# Antibody recognition of a bacterial anti-sigma factor antagonist

A surface that mixes nonpolar side chains with charges of both signs poses a problem for a binder, which must cover the former without leaving the latter buried and unpaired. The target here, a bacterial anti-sigma factor antagonist, presents such a surface across helices, loops and a strand. The binder is an antibody Fv. Structures and outcomes alike are computed, so every verdict on binding comes from a modelled interface rather than a measurement.

Target sequence: MSKFKIIQISQQNDVAILTLQERRIYMNKSEQLREELTHFLHRGDKKIVVDLSKVNVMNSAGLGALIALQNEVDKRKGQLIIAGLQPLMQEIFDRMRLEQLFKIEKDVPAALRALQA

Starting antibody: VH: QVQLVQSGAEVKKPGASVKVSCKASGYTFTSHRMHWVRQAPGQGLEWMGETSTYSGTPTYNEKFKGKATMTRDTSTSTAYMELSSLRSEDTAVYYCTILIFTANILGYWGQGTLVTVSS VL: DIVMTQTPLSLSVTPGQPASISCRSSQSLLNEFGYNLLEWYLQKPGQSPKLLIYKASNRASGVPDRFSGSGSGTGFTLKISRVEAEDVGVYYCFQQLQLPATFGGGTKLEIK

A model of the two together, with the target as the first chain:
Amino acid sequence: MSKFKIIQISQQNDVAILTLQERRIYMNKSEQLREELTHFLHRGDKKIVVDLSKVNVMNSAGLGALIALQNEVDKRKGQLIIAGLQPLMQEIFDRMRLEQLFKIEKDVPAALRALQA
Amino acid sequence: QVQLVQSGAEVKKPGASVKVSCKASGYTFTSHRMHWVRQAPGQGLEWMGETSTYSGTPTYNEKFKGKATMTRDTSTSTAYMELSSLRSEDTAVYYCTILIFTANILGYWGQGTLVTVSS
Amino acid sequence: DIVMTQTPLSLSVTPGQPASISCRSSQSLLNEFGYNLLEWYLQKPGQSPKLLIYKASNRASGVPDRFSGSGSGTGFTLKISRVEAEDVGVYYCFQQLQLPATFGGGTKLEIK
């Protein structure tokens, strides 16, 4: 059985691409997201794109899971880019000033270009 | 590859206005707030305010409310700061910057714009 | 407003020797997610400031490992294990946990 139900992991060169498959991340989905990201971190990837293009909305616990991911990536001297924020998610990130905690790009291709610099 | 290119130095008389531009490239302009920082001659750095490049909403340091007006144009990926009713105390270098507290992907600063106010 | 106090105001250091710069904040810089929103910048003569350290202890891209940051809450330290001539300039600590964002007063580093 796959240990990843919310995230789909793909790879391009040395970049892991985590695509979140759920439109709404709250309640038990937030807890499941945190568990899956904790498991993913055991891989040791240092360049990560989190593709949020399918996510419409996320509660504070889900956002907390992403922030915890960013912190662990910082500890390993890695890079993490959030890609593909939908309009409601953009508003949430803007209102909560989350752009001060994450590098954000419009889509995965832009994120991959930013990591190649 | 990320660049913030500011408009050139300005010499103004007291009472005039100046509008400093900051053209951004190499990243998604609407994804990160634009901040403005000033440095008077021989002095330290002072945060003036920020603009959400997504919504256009500015937030000012109270010290500069009424003096500074911060805007952006998403079609040209350019942020602006206008200073009104210039006085000699407004002589400073003004920087635009993206202040990001994450990863080693950088905070980027413009090259600075010297505004000189003299009679 | 959060006041950022740096000490010393200036340092004169023999090349190859260590340097240490202190920054104290009037309020804790620990955010609700458990990390300190404290940055260190270096402004070399005639240049724009450049980020050295973010979140109190993380080196920015391209920053040599002789630079290290430490501290938590209200007290923070930037250390340079072996000062080089290129390290000359003014060092600023900075917080954006609470608006208005504020810089420390700066610490000028010179070579003896």
């Amino acid at each position: 059985m796959s240990k990843f139900k919310i995230i789909q992991i793909s790879q391009q060169n040395d970049v892991a691409i985590l695509t979140l498959q759920e439109r709404r991340i709250y309640m038990n989905k937030s807890e499941q997201l945190r568990e899956e990201l904790t498991h993913f971190l055991h891989r040791g990837d240092k360049k990560i794109v989190v593709d949020l293009s399918k996510v419409n909305v996320m509660n504070s616990a889900g956002l907390g899971a992403l922030i915890a991911l960013q912190n662990e990536v910082d500890k390993r001297k890695g890079q993490l880019i959030i890609a593909g924020l939908q309009p409601l998610m953009q508003e949430i990130f803007d209102r909560m000033r989350l752009e001060q905690l994450f590098k954000i790009e419009k889509d995965v291709p832009a994120a991959l270009r930013a990591l190649q610099a | 590859q990320v660049q913030l290119v500011q408009s050139g130095a300005e010499v103004k008389k007291p009472g005039a206005s100046v509008k400093v531009s900051c053209k951004a490239s190499g990243y998604t302009f609407t994804s990160h707030r634009m901040h403005w920082v000033r440095q008077a001659p021989g002095q330290g750095l002072e945060w003036m305010g920020e603009t959400s490049t997504y919504s256009g909403t500015p937030t000012y340091n109270e010290k500069f409310k009424g003096k500074a007006t911060m805007t952006r144009d998403t079609s040209t990926s350019t942020a602006y700061m206008e200073l009104s009713s210039l006085r000699s105390e407004d002589t400073a270098v003004y920087y635009c910057t993206i202040l990001i507290f994450t990863a080693n992907i950088l905070g980027y600063w413009g090259q600075g714009t010297l505004v000189t106010v003299s009679s | 407003d959060i006041v950022m106090t740096q000490t010393p105001l200036s340092l004169s250091v023999t090349p190859g020797q260590p340097a240490s710069i202190s920054c104290r904040s009037s309020q804790s810089l620990l955010n609700e997610f458990g990390y300190n929103l404290l940055e260190w910048y270096l402004q070399k003569p005639g240049q724009s400031p450049k980020l050295l350290i973010y979140k109190a202890s993380n080196r920015a891209s391209g920053v040599p490992d002789r630079f290290s940051g430490s501290g938590s809450g209200t007290g923070f330290t930037l250390k340079i294990s072996r000062v080089e001539a290129e390290d000359v300039g003014v060092y600023y600590c900075f917080q954006q946990l609470q608006l208005p964002a504020t810089f420390g007063g700066g610490t000028k580093l010179e070579i003896k």

Numbering is sequential along each chain and follows no antibody scheme. Antibody residues are marked heavy or light, and all others belong to the target. A script chooses the swaps, and each design is made from and compared with the incumbent, the best design so far.

Design 1. The swaps are heavy Thr28→Phe and heavy Arg33→Ala, both in CDR-H1. The threonine hydrogen-bonds to target Glu105 and the backbone of Lys106. The arginine forms salt bridges with target Asp94 and Glu99, bonds to the Asp94 backbone and lies against Arg97, despite their like charge. The calculation strongly disfavors this design. No reliable complex emerges, plausibly because polar attachments are removed at two places at once.

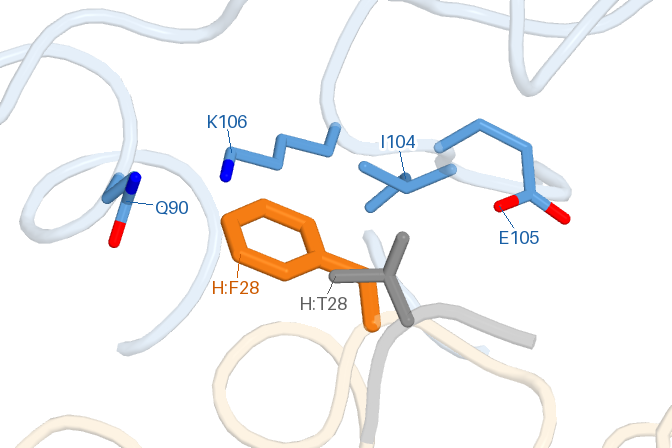
Heavy Thr28→Phe is shown near target Gln90, Ile104, Glu105 and Lys106, with the old side chain gray, the new one orange and the target's residues blue. Each close-up shows one of several predicted models, with close polar atoms joined by dashes; the text counts only contacts that most of the models share.

Design 2. Heavy Ser31→Lys replaces a residue resting on target Ile104, and heavy Asn104→His replaces one against target Gln79. The pair scores below the incumbent. The lysine gains a hydrogen bond to Gln90 and the histidine one to the Lys77 backbone, while heavy Thr28 loses its packing on Glu105. Exposed hydrogen bonds compete with water, which may explain why the additions do not pay.

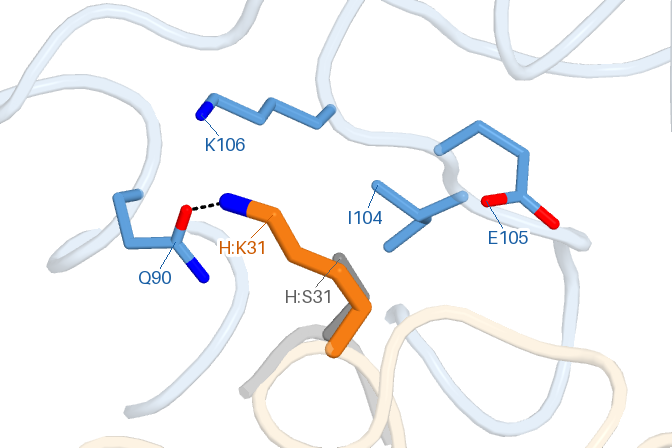
Heavy Ser31→Lys is shown with target Gln90, Ile104, Glu105 and Lys106.

Design 3. Heavy Tyr27→Arg, heavy Thr28→Trp and heavy Glu50→Arg come together. The tyrosine only grazes target Glu105, the threonine bonds to Glu105 and Lys106, and the glutamate pairs with target Arg97. The combination is predicted to weaken binding. The antibody shifts, leaving heavy Arg27 brushing Arg113 and heavy Trp28 without a lasting partner. Heavy Arg50 finds Glu99 but also sits near Arg97, so repulsion in place of a salt bridge is one likely cost.

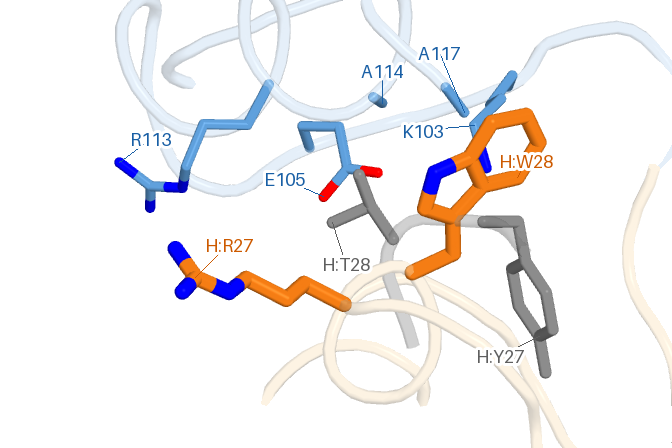
Heavy Thr28→Trp and Tyr27→Arg are shown near target Lys103, Glu105 and Arg113, with the old binder laid onto the new pose.

Design 4. Heavy Thr28→Tyr is paired with heavy Ser31→Gly, changing the residues that meet target Glu105 and Lys106, and Ile104, respectively. The calculation favors this design, and it becomes the incumbent. The tyrosine lies along Ile104, Glu105 and Lys106 and hydrogen-bonds to Gln90, while the glycine makes only glancing contact. A broad ring probably covers this strand better than threonine does, and glycine may give it room, though neither swap is tested alone.

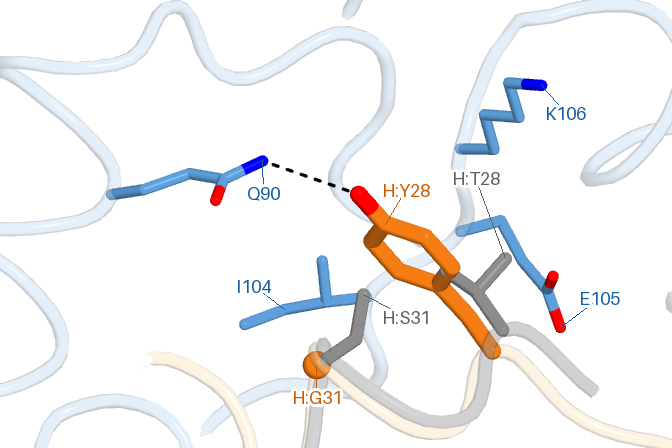
Heavy Thr28→Tyr and Ser31→Gly are shown with target Gln90, Ile104, Glu105 and Lys106.

Design 5. Heavy Tyr28→Arg alters the ring lying along target Ile104 to Lys106, and light Phe33→Gly removes the ring on target Ile67. The result scores far below the incumbent. The model cannot place the antibody with confidence, perhaps because each chain gives up an aromatic packing surface.

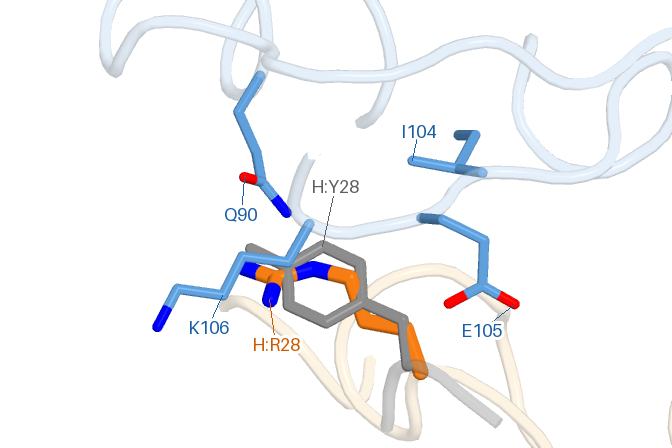
Heavy Tyr28→Arg is shown with target Gln90, Ile104, Glu105 and Lys106.

Design 6. Heavy Arg33→Asp reverses the charge facing target Asp94 and Glu99. Heavy Thr102→Ile, in CDR-H3, changes a residue packed against target Leu101 and Phe102. Predicted binding weakens sharply. There is no dependable pose to inspect, but a carboxylate placed between two others is the likelier cause.

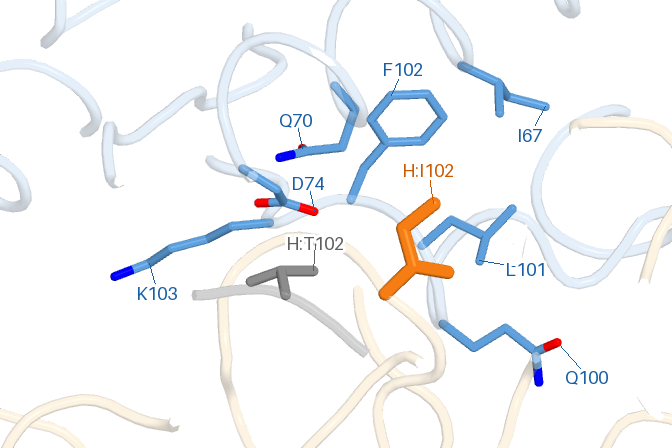
Heavy Thr102→Ile is shown near target Gln70, Leu101, Phe102 and Lys103, with the variant laid onto the earlier design's pose.

Design 7. The swaps are heavy Ser52→Ile, heavy Phe101→Glu and light Leu37→His. The serine hydrogen-bonds to target Asp94, the phenylalanine packs against Gln100 and bonds to it backbone to backbone, and the leucine grazes Leu101. The design scores about level with the incumbent, which stays. The isoleucine rests on Asp94, the glutamate keeps the backbone bond, and the histidine has no steady partner. New bonds from heavy His35 to Gln100 and light Lys55 to Asn71 may offset losses that include the salt bridge from heavy Arg33 to Asp94.

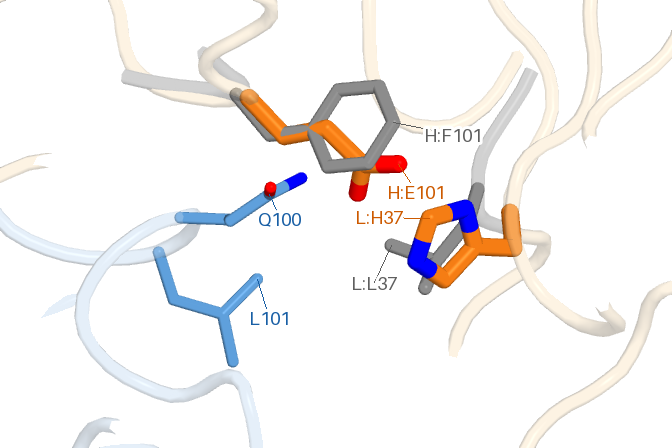
Heavy Phe101→Glu and light Leu37→His are shown with target Gln100 and Leu101.

Design 8. Heavy Arg33→Glu changes the partner of target Asp94 and Glu99, and heavy Thr102→Leu changes the contact with target Leu101 and Phe102. This pair is heavily disfavored by the calculation. No credible complex forms. The longer acid presumably meets the same repulsion as aspartate, although added bulk at heavy 102 is again a possible contributor.

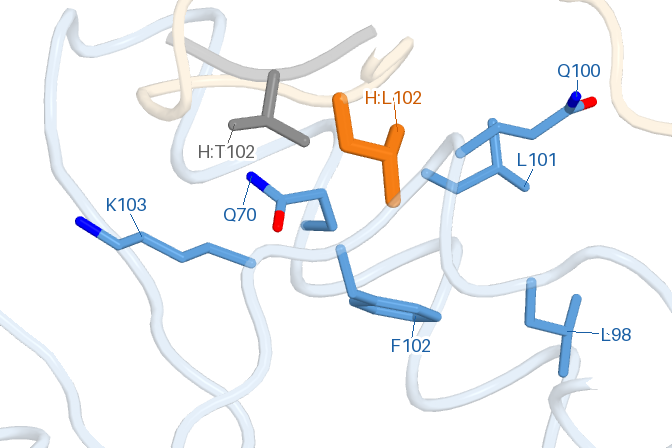
Heavy Thr102→Leu is shown near target Gln70, Leu101, Phe102 and Lys103, with the variant laid onto the earlier design's pose.

Design 9. Heavy Tyr27→Leu, heavy Arg33→Asn and light Phe33→His replace, in turn, a faint contact with target Glu105, the salt bridges to Asp94 and Glu99, and the packing on Ile67. Together they are predicted to weaken binding greatly. The pose is again undetermined. Neutral and acidic replacements for heavy Arg33 have fared alike, suggesting that its positive charge and reach matter, though other swaps accompany every case.

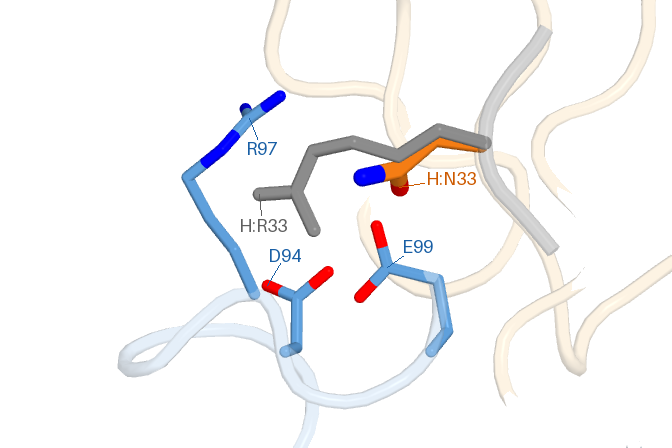
Heavy Arg33→Asn is shown near target Asp94, Arg97 and Glu99, with the variant laid onto the earlier design's pose.

Design 10. Heavy Phe101→Pro changes the residue bonded to the backbone of target Gln100. In CDR-L1, light Phe33→Trp and light Leu37→Met change the packing on target Ile67 and the slight touch on Leu101. The design scores above the incumbent and replaces it. The tryptophan covers Gly64 as well as Ile67, and the methionine settles against Leu101. The proline loses the backbone bond, and heavy Thr102 leaves Leu101 and Phe102. Fuller nonpolar cover from the light chain may outweigh these losses, but the three swaps share the credit.

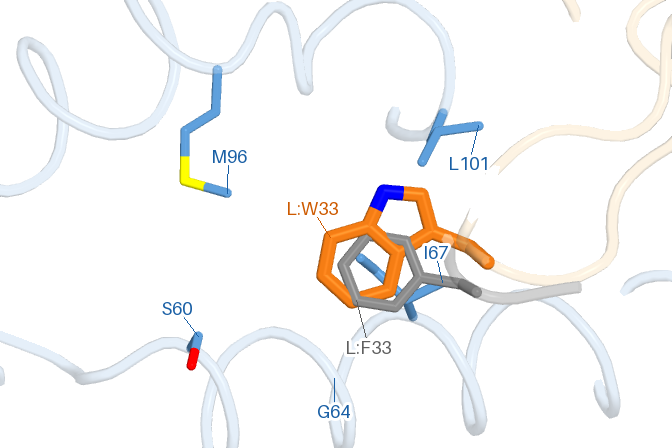
Light Phe33→Trp is shown with target Ser60, Gly64, Ile67, Met96 and Leu101.

Design 11. Heavy Tyr54→Met alters a ring lying on target Gln90, Glu91 and Asp94. Light Met37→Gln alters the packing on target Leu101, and light Asn58→Tyr a marginal contact with Asp74. The calculation disfavors the set. The methionine keeps the ring's partners, and the new tyrosine reaches Asp74 and Lys75. The glutamine trades Leu101 for a hydrogen bond to Gln100, while light Tyr35 loses Ile67, so thinner cover of the nonpolar patch is a reasonable explanation.

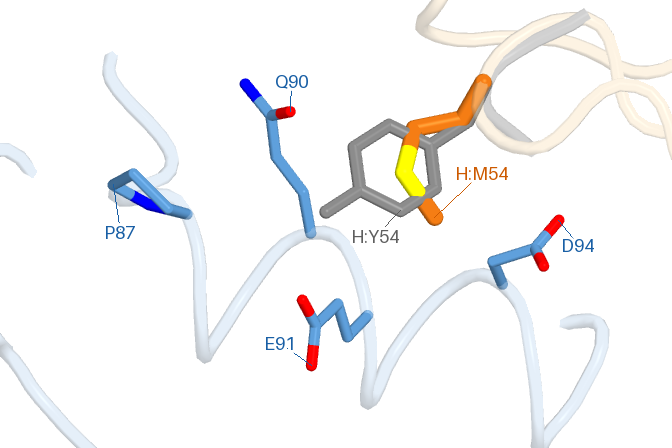
Heavy Tyr54→Met is shown with target Pro87, Gln90, Glu91 and Asp94.

Design 12. Heavy His32→Tyr is joined by heavy Thr53→Pro. The histidine packs on target Lys103 and Ile104 and bonds to the Ile104 backbone, while the threonine has no regular partner. These swaps are predicted to strengthen binding, and both are carried forward. The tyrosine keeps the backbone bond and packs on Glu99, and the proline lies against Asp94 and Glu99. Heavy Arg33 loses its salt bridge to Asp94, but the backbones of heavy Tyr54 and Ser55 now bond to that residue. Proline may hold CDR-H2 in a shape that cradles the carboxylate.

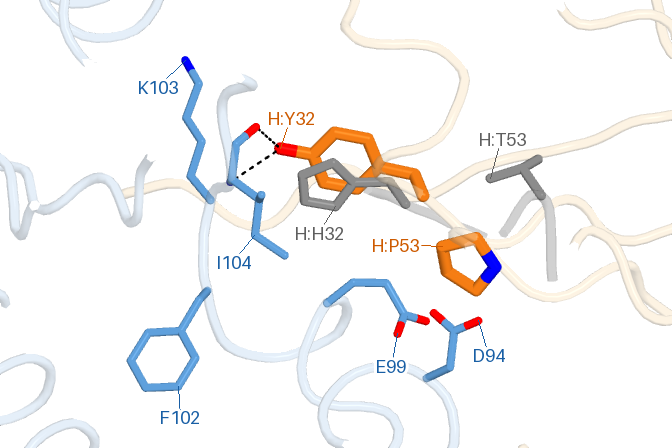
Heavy His32→Tyr and Thr53→Pro are shown with target Asp94, Glu99, Phe102, Lys103 and Ile104.

Design 13. Heavy Asn104→Ile and heavy Ile105→Phe change CDR-H3 residues that have no steady target contact in the incumbent. The pair scores lower. The new isoleucine reaches Gln100 and the phenylalanine finds no partner. The antibody shifts, taking heavy Tyr32 off Glu99 and Ile104 and heavy Pro53 off Asp94. Residues outside the interface may therefore help shape the loop that sets the pose.

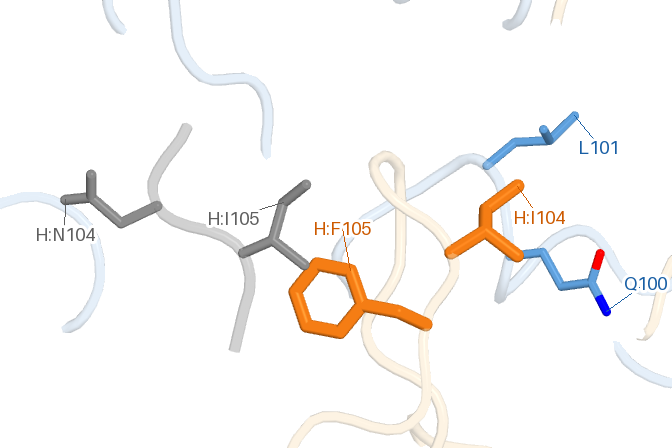
Heavy Asn104→Ile and Ile105→Phe are shown near target Gln100 and Leu101, with the old binder laid onto the new pose.

Design 14. Heavy Tyr54→Leu and heavy Ser55→Thr alter the two residues whose backbones bond to target Asp94. The tyrosine also covers Pro87, Gln90 and Glu91. This design falls far below the incumbent in the calculation. Both backbone bonds disappear, along with the Pro87 contact, and heavy Pro53 and Pro101 lose Glu99. Salt bridges form from heavy Arg33 to Asp94 and light Lys55 to Asp74 without making up the difference. The branched side chains may distort the turn around Asp94.

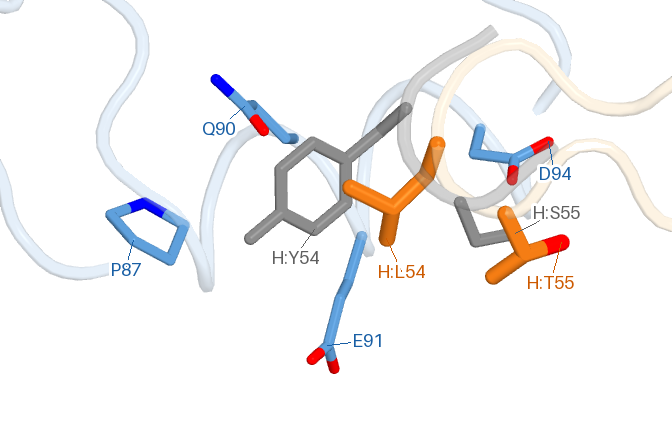
Heavy Tyr54→Leu and Ser55→Thr are shown with target Pro87, Gln90, Glu91 and Asp94.

Design 15. Heavy Thr102→Ser trims a residue now resting on target Lys103. Light Trp33→Phe shrinks a ring that now spans target Leu63, Gly64, Ile67, Met96, Leu98 and Leu101. Predicted binding is essentially unchanged, and the incumbent stands. The serine only brushes Lys103, and the phenylalanine gives up Leu63 and Gly64 but keeps the rest. Either ring appears able to cover the core of the patch.

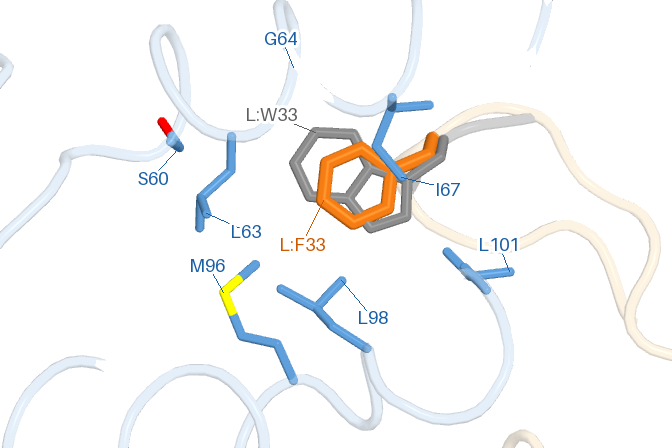
Light Trp33→Phe is shown with target Leu63, Gly64, Ile67, Met96, Leu98 and Leu101.

The best overall is design 12, which scores far above the start and has a confidently predicted interface. It carries heavy Thr28→Tyr, Ser31→Gly, His32→Tyr, Thr53→Pro and Phe101→Pro, with light Phe33→Trp and Leu37→Met.

Final antibody: VH: QVQLVQSGAEVKKPGASVKVSCKASGYYFTGYRMHWVRQAPGQGLEWMGETSPYSGTPTYNEKFKGKATMTRDTSTSTAYMELSSLRSEDTAVYYCTILIPTANILGYWGQGTLVTVSS VL: DIVMTQTPLSLSVTPGQPASISCRSSQSLLNEWGYNMLEWYLQKPGQSPKLLIYKASNRASGVPDRFSGSGSGTGFTLKISRVEAEDVGVYYCFQQLQLPATFGGGTKLEIK

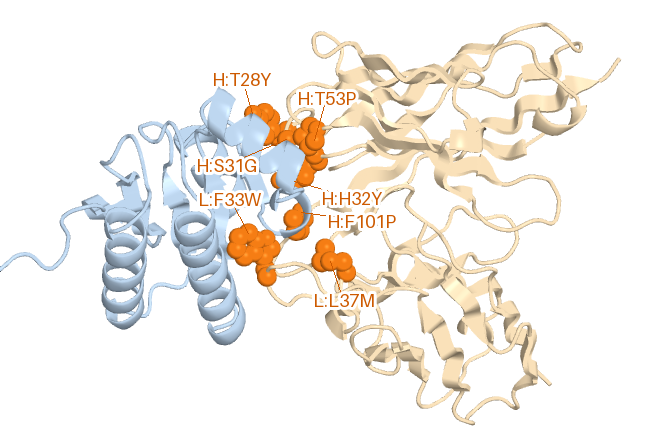
The final complex is shown with the target pale blue, the binder pale orange and the side chains that differ from the start as orange spheres.

Because the swaps come in groups, what this target wants is inferred from patterns. At its charged center, the predictions favor arginine at heavy 33 against target Glu99 and Asp94, and glutamate at heavy 50 opposite target Arg97, which light Gln96 also bonds. They favor a CDR-H2 turn of heavy Ser52, Pro53, Tyr54 and Ser55 that supplies hydrogen bonds to Asp94. Along the target strand from Ile104 to Lys106, they favor tyrosines at heavy 28 and 32, with glycine at heavy 31. Over the nonpolar patch around target Ile67 and Leu101, they favor tryptophan or phenylalanine at light 33, supported by light Tyr35, a nonpolar residue such as methionine at light 37, and heavy Pro101.

The predictions argue against removing or reversing the charges at heavy 33 and 50, stripping nonpolar cover from the light chain, branching heavy 54 and 55 together, and making heavy 104 and 105 bulkier. Extra polar contacts at the rim are not predicted to compensate for disturbing these central contacts.